# Fitting a nanobody to a helix and strand of a DUF3168 protein

The surface covered by this nanobody lay along a helix and a neighboring strand of a DUF3168 domain-containing protein from Alistipes indistinctus. It mixed oily side chains with a tyrosine, several charged groups and accessible backbone.

Target sequence: MLRETLTATIEKAAITEGYAFHTGFAYRINNGIAKFPAAWLLPVRIIAVEGRRDGYLTYQMTLYLMHLDKKPRPESRERQWAELEIAALRILDNIYAGRQIFDIAKIGCTPAENSLTNYGETALKIECEVRMRFCPADSPLED

Starting nanobody: EVQLVESGGGVVQPGGSLRLSCVASRITYIPLFMAWYRQTPGNQRDWLATISYLGRTYYADSVKGRFTVSRDNAKNTVYLQMNSLRPEDTALYYCRDQSGDYWGQGTLVTVSS

All structures and outcomes were computed rather than measured, so every effect on binding is a prediction. Residues are numbered sequentially along each chain. Each variant was made from the best design so far, the baseline, and compared with it.

## CDR2 along the helix

The first variant combined Tyr58→Phe in the binder's CDR2 loop with Ser99→Thr in CDR3. Tyr58 had rested against target Tyr96 and Ala97 and hydrogen-bonded to the backbone of Asp93, while Ser99 shared a backbone hydrogen bond with target Ile107. The pair was predicted to be helpful and became the baseline. Phe58 kept the packing without the hydrogen bond, and Thr99 kept the backbone link. The tyrosine hydroxyl may not have repaid the cost of shedding water, although either mutation could explain the gain.

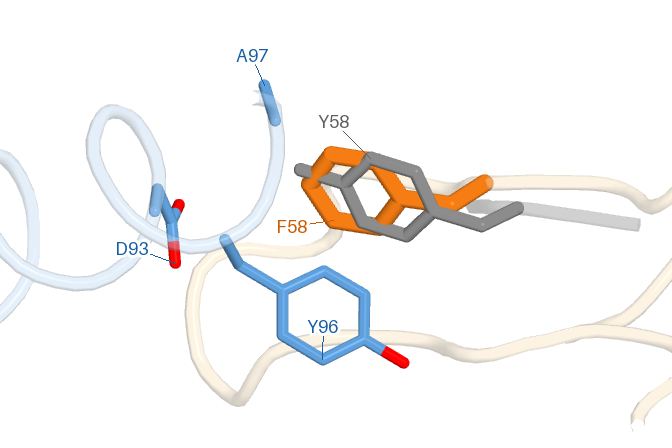
Tyr58→Phe, with the old side chain gray, the new one orange, and target Asp93, Tyr96 and Ala97 blue. Here and below, any dashes link polar atoms that lie close in one sampled model; some don't hold up in repeat predictions, and the text doesn't count them.

Next came Ser52→Lys and Phe58→Tyr, replacing a serine that hydrogen-bonded to target Asp93 and the ring beside target Tyr96. This was predicted to be very harmful, and no reliable binding arrangement emerged. Lysine complements aspartate in charge but may have been too long here.

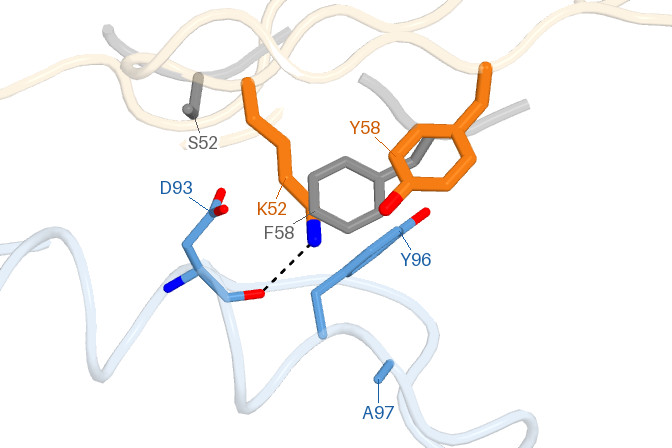
Ser52→Lys and Phe58→Tyr near target Asp93, Tyr96 and Ala97.

Tyr53→Trp and Arg56→Lys changed two other CDR2 residues. Tyr53 had only grazed target Leu89, whereas Arg56 lay against target Asp93 and hydrogen-bonded to Asn94. The predicted effect was strongly harmful, leaving the binder's position uncertain. Lysine preserves charge, but perhaps could not replace arginine's flat, hydrogen-bonding tip.

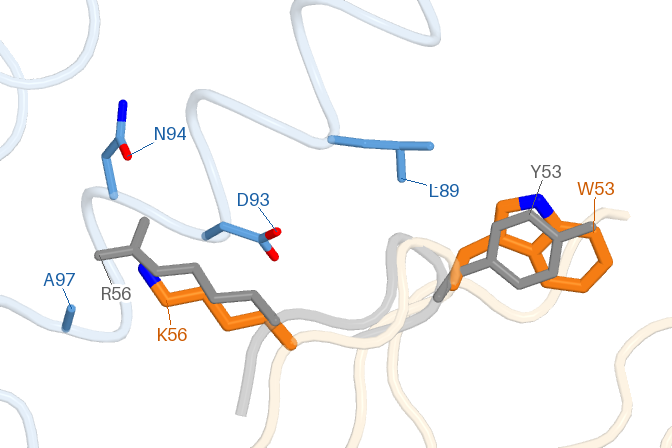
Arg56→Lys and Tyr53→Trp with target Leu89, Asp93, Asn94 and Ala97.

## The hydrophobic patch and its borders

In CDR1, Phe33 nestled among target Leu92, Tyr96 and Ile107. Phe33→Leu was paired with Arg56→Val, at the contact with target Asp93 and Asn94. Together they were predicted to be very harmful. No convincing complex formed, possibly because the smaller side chains left both patches poorly covered.

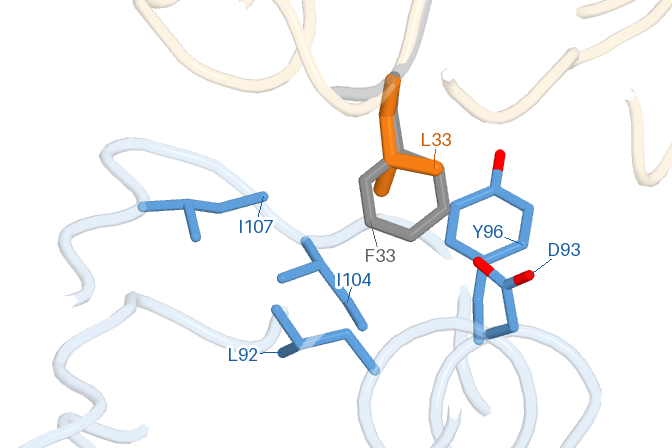
Phe33→Leu, overlaid on the earlier pose, among target Leu92, Tyr96, Ile104 and Ile107.

Another variant joined Tyr53→Thr, at the light contact with target Leu89, to Arg96→Lys in CDR3. The binder's Arg96 had formed a salt bridge with target Asp103 while sitting near the like-charged Arg131. The combination was predicted to be severely harmful, and there were no trustworthy contacts to explain why.

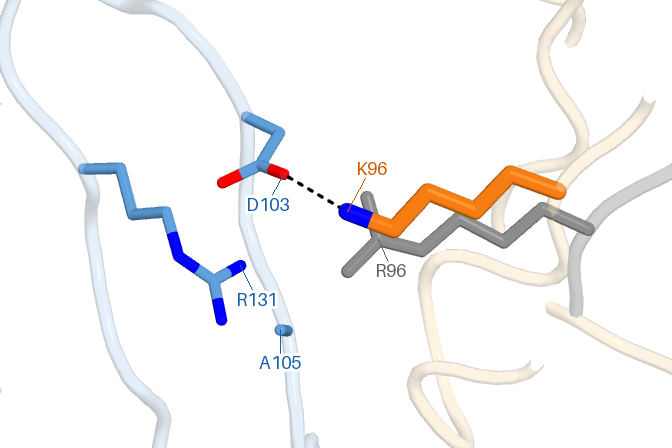
Binder Arg96→Lys beside target Asp103, Ala105 and Arg131.

Leu32→Pro and Tyr53→Trp both altered residues facing target Leu89, with CDR1's Leu32 also reaching target Ile107. Modeling predicted a very harmful effect and could not place the binder securely. Proline may have distorted the loop, or tryptophan may have crowded the helix.

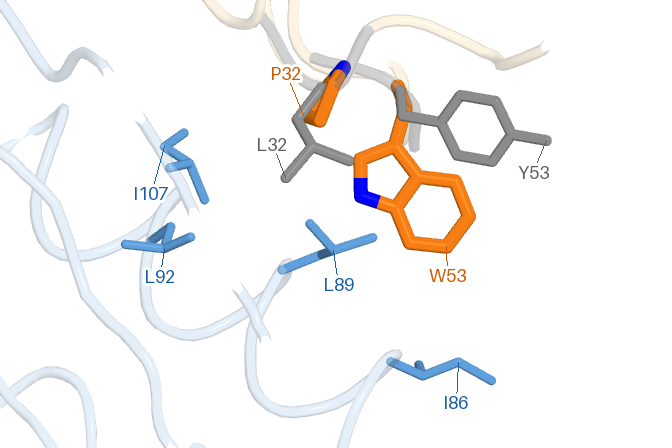
Leu32→Pro and Tyr53→Trp with target Ile86, Leu89, Leu92 and Ile107.

Ser52→Ile and Phe58→Trp enlarged the hydrogen-bond partner of target Asp93 and the ring against target Tyr96 and Ala97. The result was predicted to be very harmful, with no settled orientation. Isoleucine's side chain cannot hydrogen-bond, and tryptophan may have needed more room.

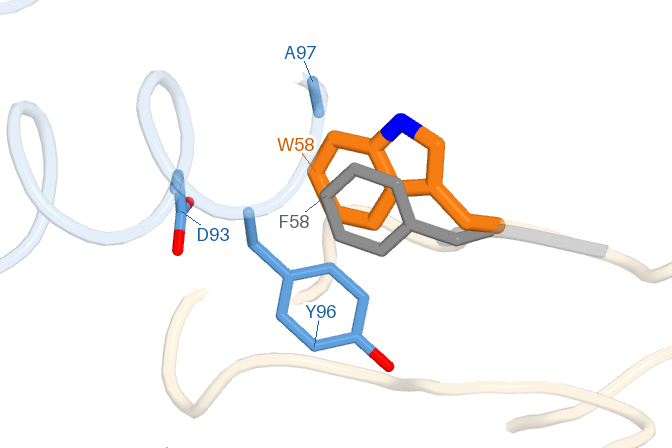
Phe58→Trp, overlaid on the earlier pose, near target Asp93, Tyr96 and Ala97.

Leu54→Ser and Arg56→Ser shortened two CDR2 side chains, the first covering target Leu89 and Arg90, the second meeting target Asp93 and Asn94. The pair was predicted to be highly harmful, with no dependable fit. Two serines probably offered the helix too little surface.

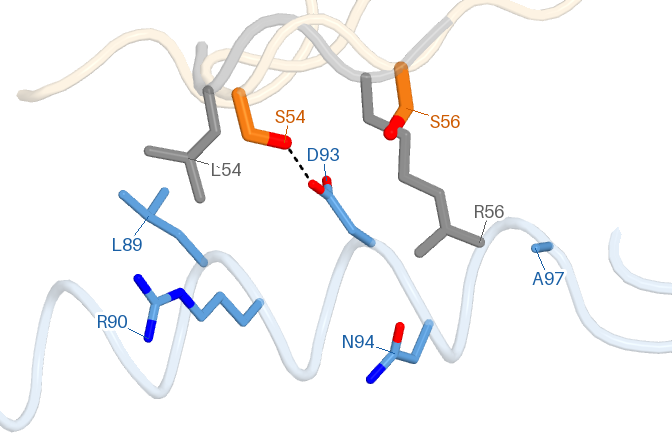
Arg56→Ser and Leu54→Ser along target Leu89, Arg90, Asp93 and Asn94.

Leu32→Val and Arg96→Lys revisited the packing against target Leu89 and Ile107 and the salt bridge to target Asp103. This variant was predicted to be very helpful and became the baseline, retaining Phe58 and Thr99. Val32 reached the same two partners, Lys96 kept the bridge and remained near target Arg131, and binder Phe33 gained contact with target Ile104. The shorter valine may have let CDR1 settle closer, though neither mutation was tested alone. Since Lys96 was tolerated here, Tyr53→Thr became the likelier cause of that earlier pairing's loss.

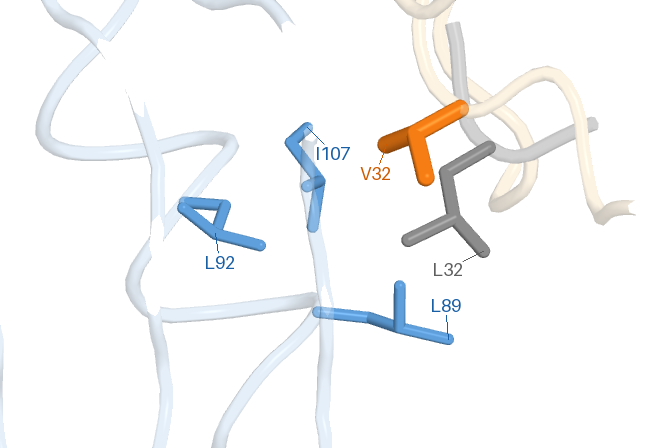
Leu32→Val beside target Leu89, Leu92 and Ile107.

## Around target Asp93 and Tyr96

Thr50→Ser and Ser52→Asp altered two CDR2 hydroxyl residues. Thr50 had leaned on target Tyr96 and hydrogen-bonded to it, while Ser52 bonded to target Asp93. A strongly harmful effect was predicted, and the complex was poorly defined. The new aspartate would plausibly repel Asp93, and serine lacks threonine's methyl group for packing.

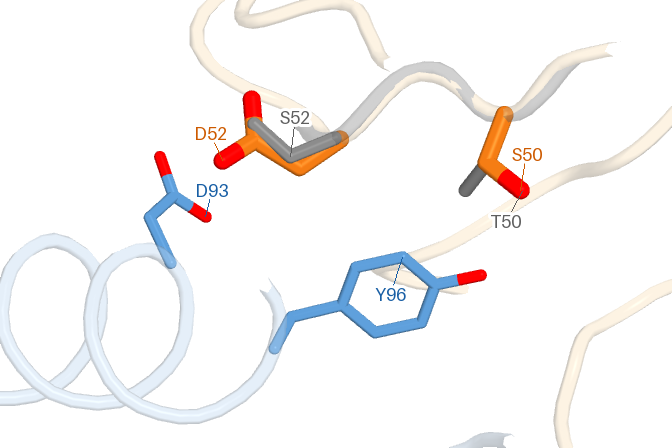
Ser52→Asp and Thr50→Ser, overlaid on the earlier pose, facing target Asp93 and Tyr96.

Thr50→Asp changed the same contact with target Tyr96, alongside Leu54→Tyr over target Leu89 and Arg90. These mutations were predicted to be very harmful and yielded no credible placement. Burying a charge or accommodating a bulky ring could each have been costly.

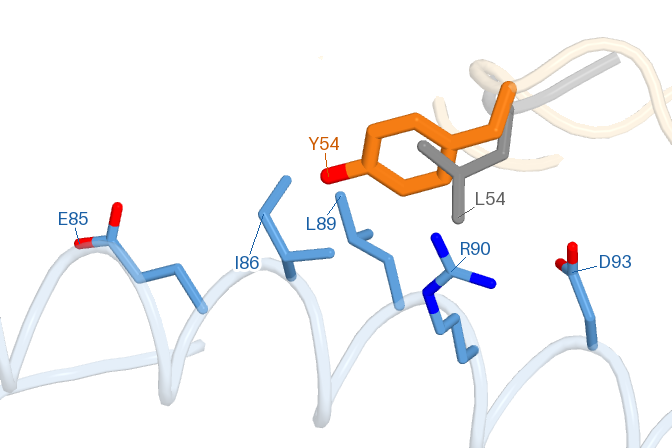
Leu54→Tyr, overlaid on the earlier pose, near target Ile86, Leu89 and Arg90.

Tyr53→Phe and Phe58→Tyr removed a hydroxyl from the ring grazing target Leu89 and restored one to the ring on target Tyr96 and Ala97. The exchange was predicted to be highly harmful. Yet Phe53 now lay against Leu89, and Tyr58 regained its hydrogen bond to the backbone of target Asp93. These contacts did not explain the loss, although it agreed with the first variant in suggesting a preference for Phe58.

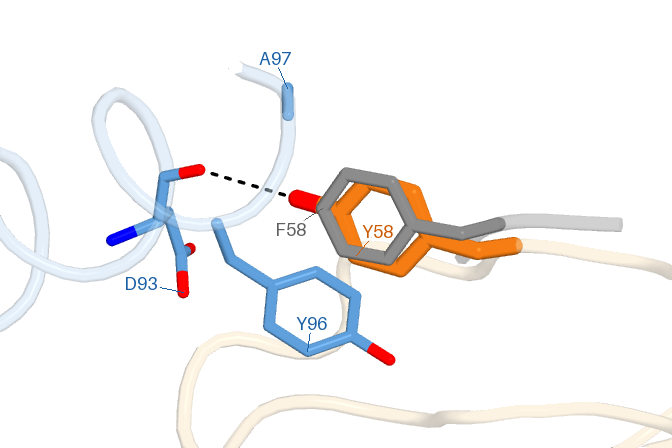
Phe58→Tyr with target Asp93, Tyr96 and Ala97.

Ser52→Asn and Arg56→Glu replaced the hydrogen-bond partners of target Asp93 and Asn94, respectively. The pair was predicted to be severely harmful, leaving no clear binding mode. Glutamate probably put an unfavorable negative charge beside Asp93, and asparagine may have outgrown serine's space.

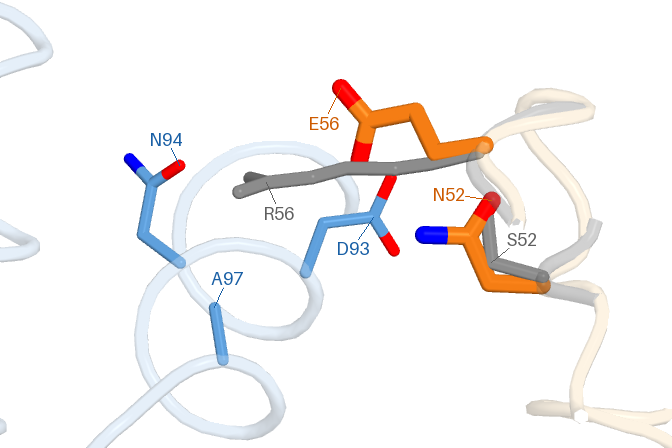
Arg56→Glu and Ser52→Asn, overlaid on the earlier pose, near target Asp93, Asn94 and Ala97.

## From the strand's end to the helix

Phe58→Thr came with Thr99→Trp. In the baseline, Phe58 covered target Tyr96 and Ala97, while Thr99 touched target Ile107 and shared a backbone hydrogen bond with Lys106. This variant was predicted to be very harmful. The binder shifted, with Thr58 hydrogen-bonding to target Tyr96 and the backbone of Phe102, and Trp99 meeting target Leu89, Ile107 and Cys109. Elsewhere, Val32 lost target Ile107 and Leu54 lost target Leu89, so the new contacts may not have made up for the disturbed packing.

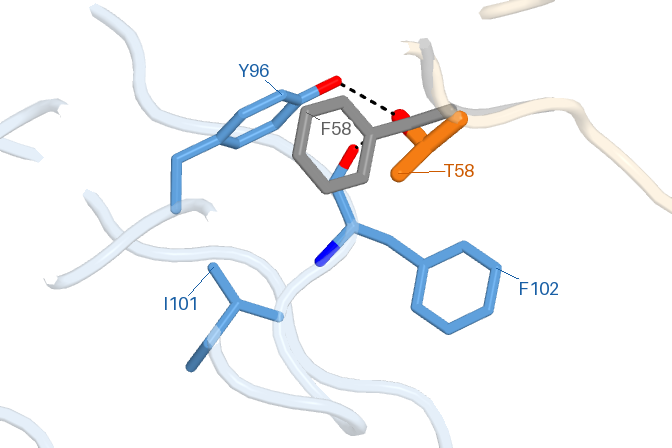
Phe58→Thr, with the old binder overlaid on the new pose, beside target Tyr96, Ile101 and Phe102.

Arg56→Asn and Thr99→Ile changed the contacts with target Asp93 and Asn94 on one side and Lys106 and Ile107 on the other. The predicted outcome was strongly harmful, with no reliable complex. Asparagine may have lacked the reach and charge that Arg56 supplied.

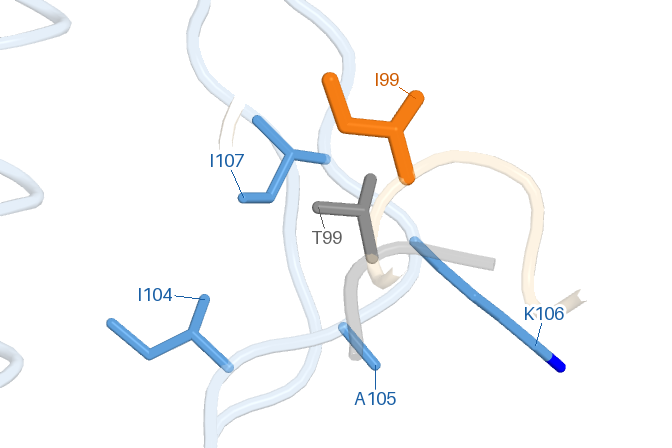
Thr99→Ile along target Ile104, Ala105, Lys106 and Ile107.

Val32→Ile and Thr50→Phe enlarged the residue against target Leu89 and Ile107 and the one hydrogen-bonded to target Tyr96. Together they were predicted to be very harmful, and the binder's placement became doubtful. Phenylalanine lacks the hydroxyl and may have crowded Tyr96.

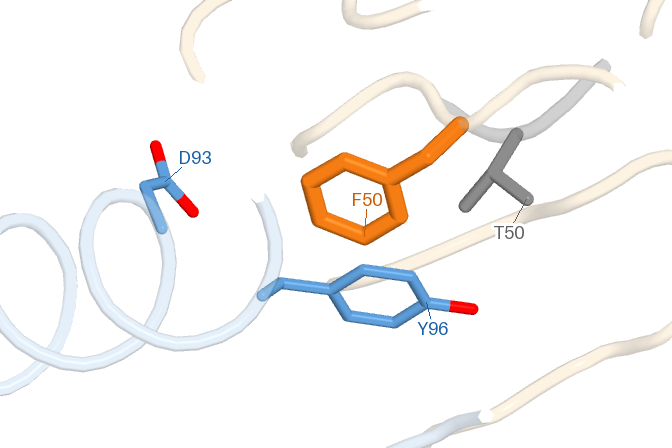
Thr50→Phe near target Asp93 and Tyr96.

## The whole interface

The best design carried Leu32→Val, Tyr58→Phe, Arg96→Lys and Ser99→Thr. It was predicted to be far better than the start, with an interface modeled at moderate confidence.

Final nanobody: EVQLVESGGGVVQPGGSLRLSCVASRITYIPVFMAWYRQTPGNQRDWLATISYLGRTFYADSVKGRFTVSRDNAKNTVYLQMNSLRPEDTALYYCKDQTGDYWGQGTLVTVSS

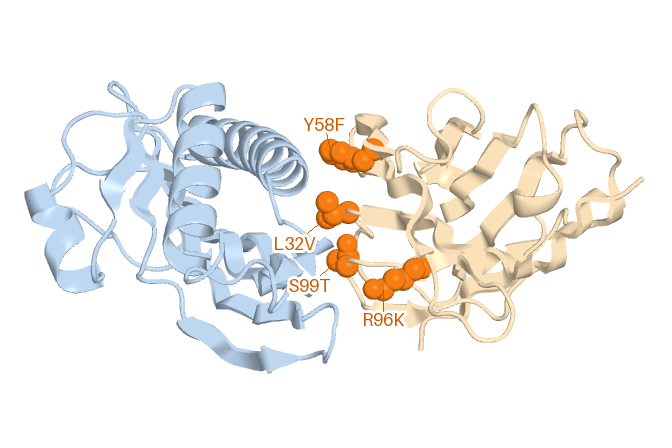
The final complex, with the target pale blue, the binder pale orange and the mutated side chains as orange spheres.

Because mutations came in pairs, preferences at single positions remain inferences. The predictions favored hydrophobic cover for the target patch around Leu89, Leu92, Tyr96 and Ile107, supplied by a compact Val32, by Leu54 and by phenylalanines at 33 and 58. They also favored small hydroxyl residues, Thr50 and Ser52, facing target Tyr96 and Asp93, and Arg56 reaching target Asp93 and Asn94. In CDR3, they favored a positive residue at 96 opposite target Asp103, and threonine at 99 pairing its backbone with the target's.

Every variant replacing binder Thr50, Ser52, Tyr53 or Arg56 fared far worse, despite Tyr53's light contact. The predictions argued against acidic side chains near target Asp93, extra bulk at binder positions 50 and 52, and shrinking the side chains at 33, 54, 56 and 58.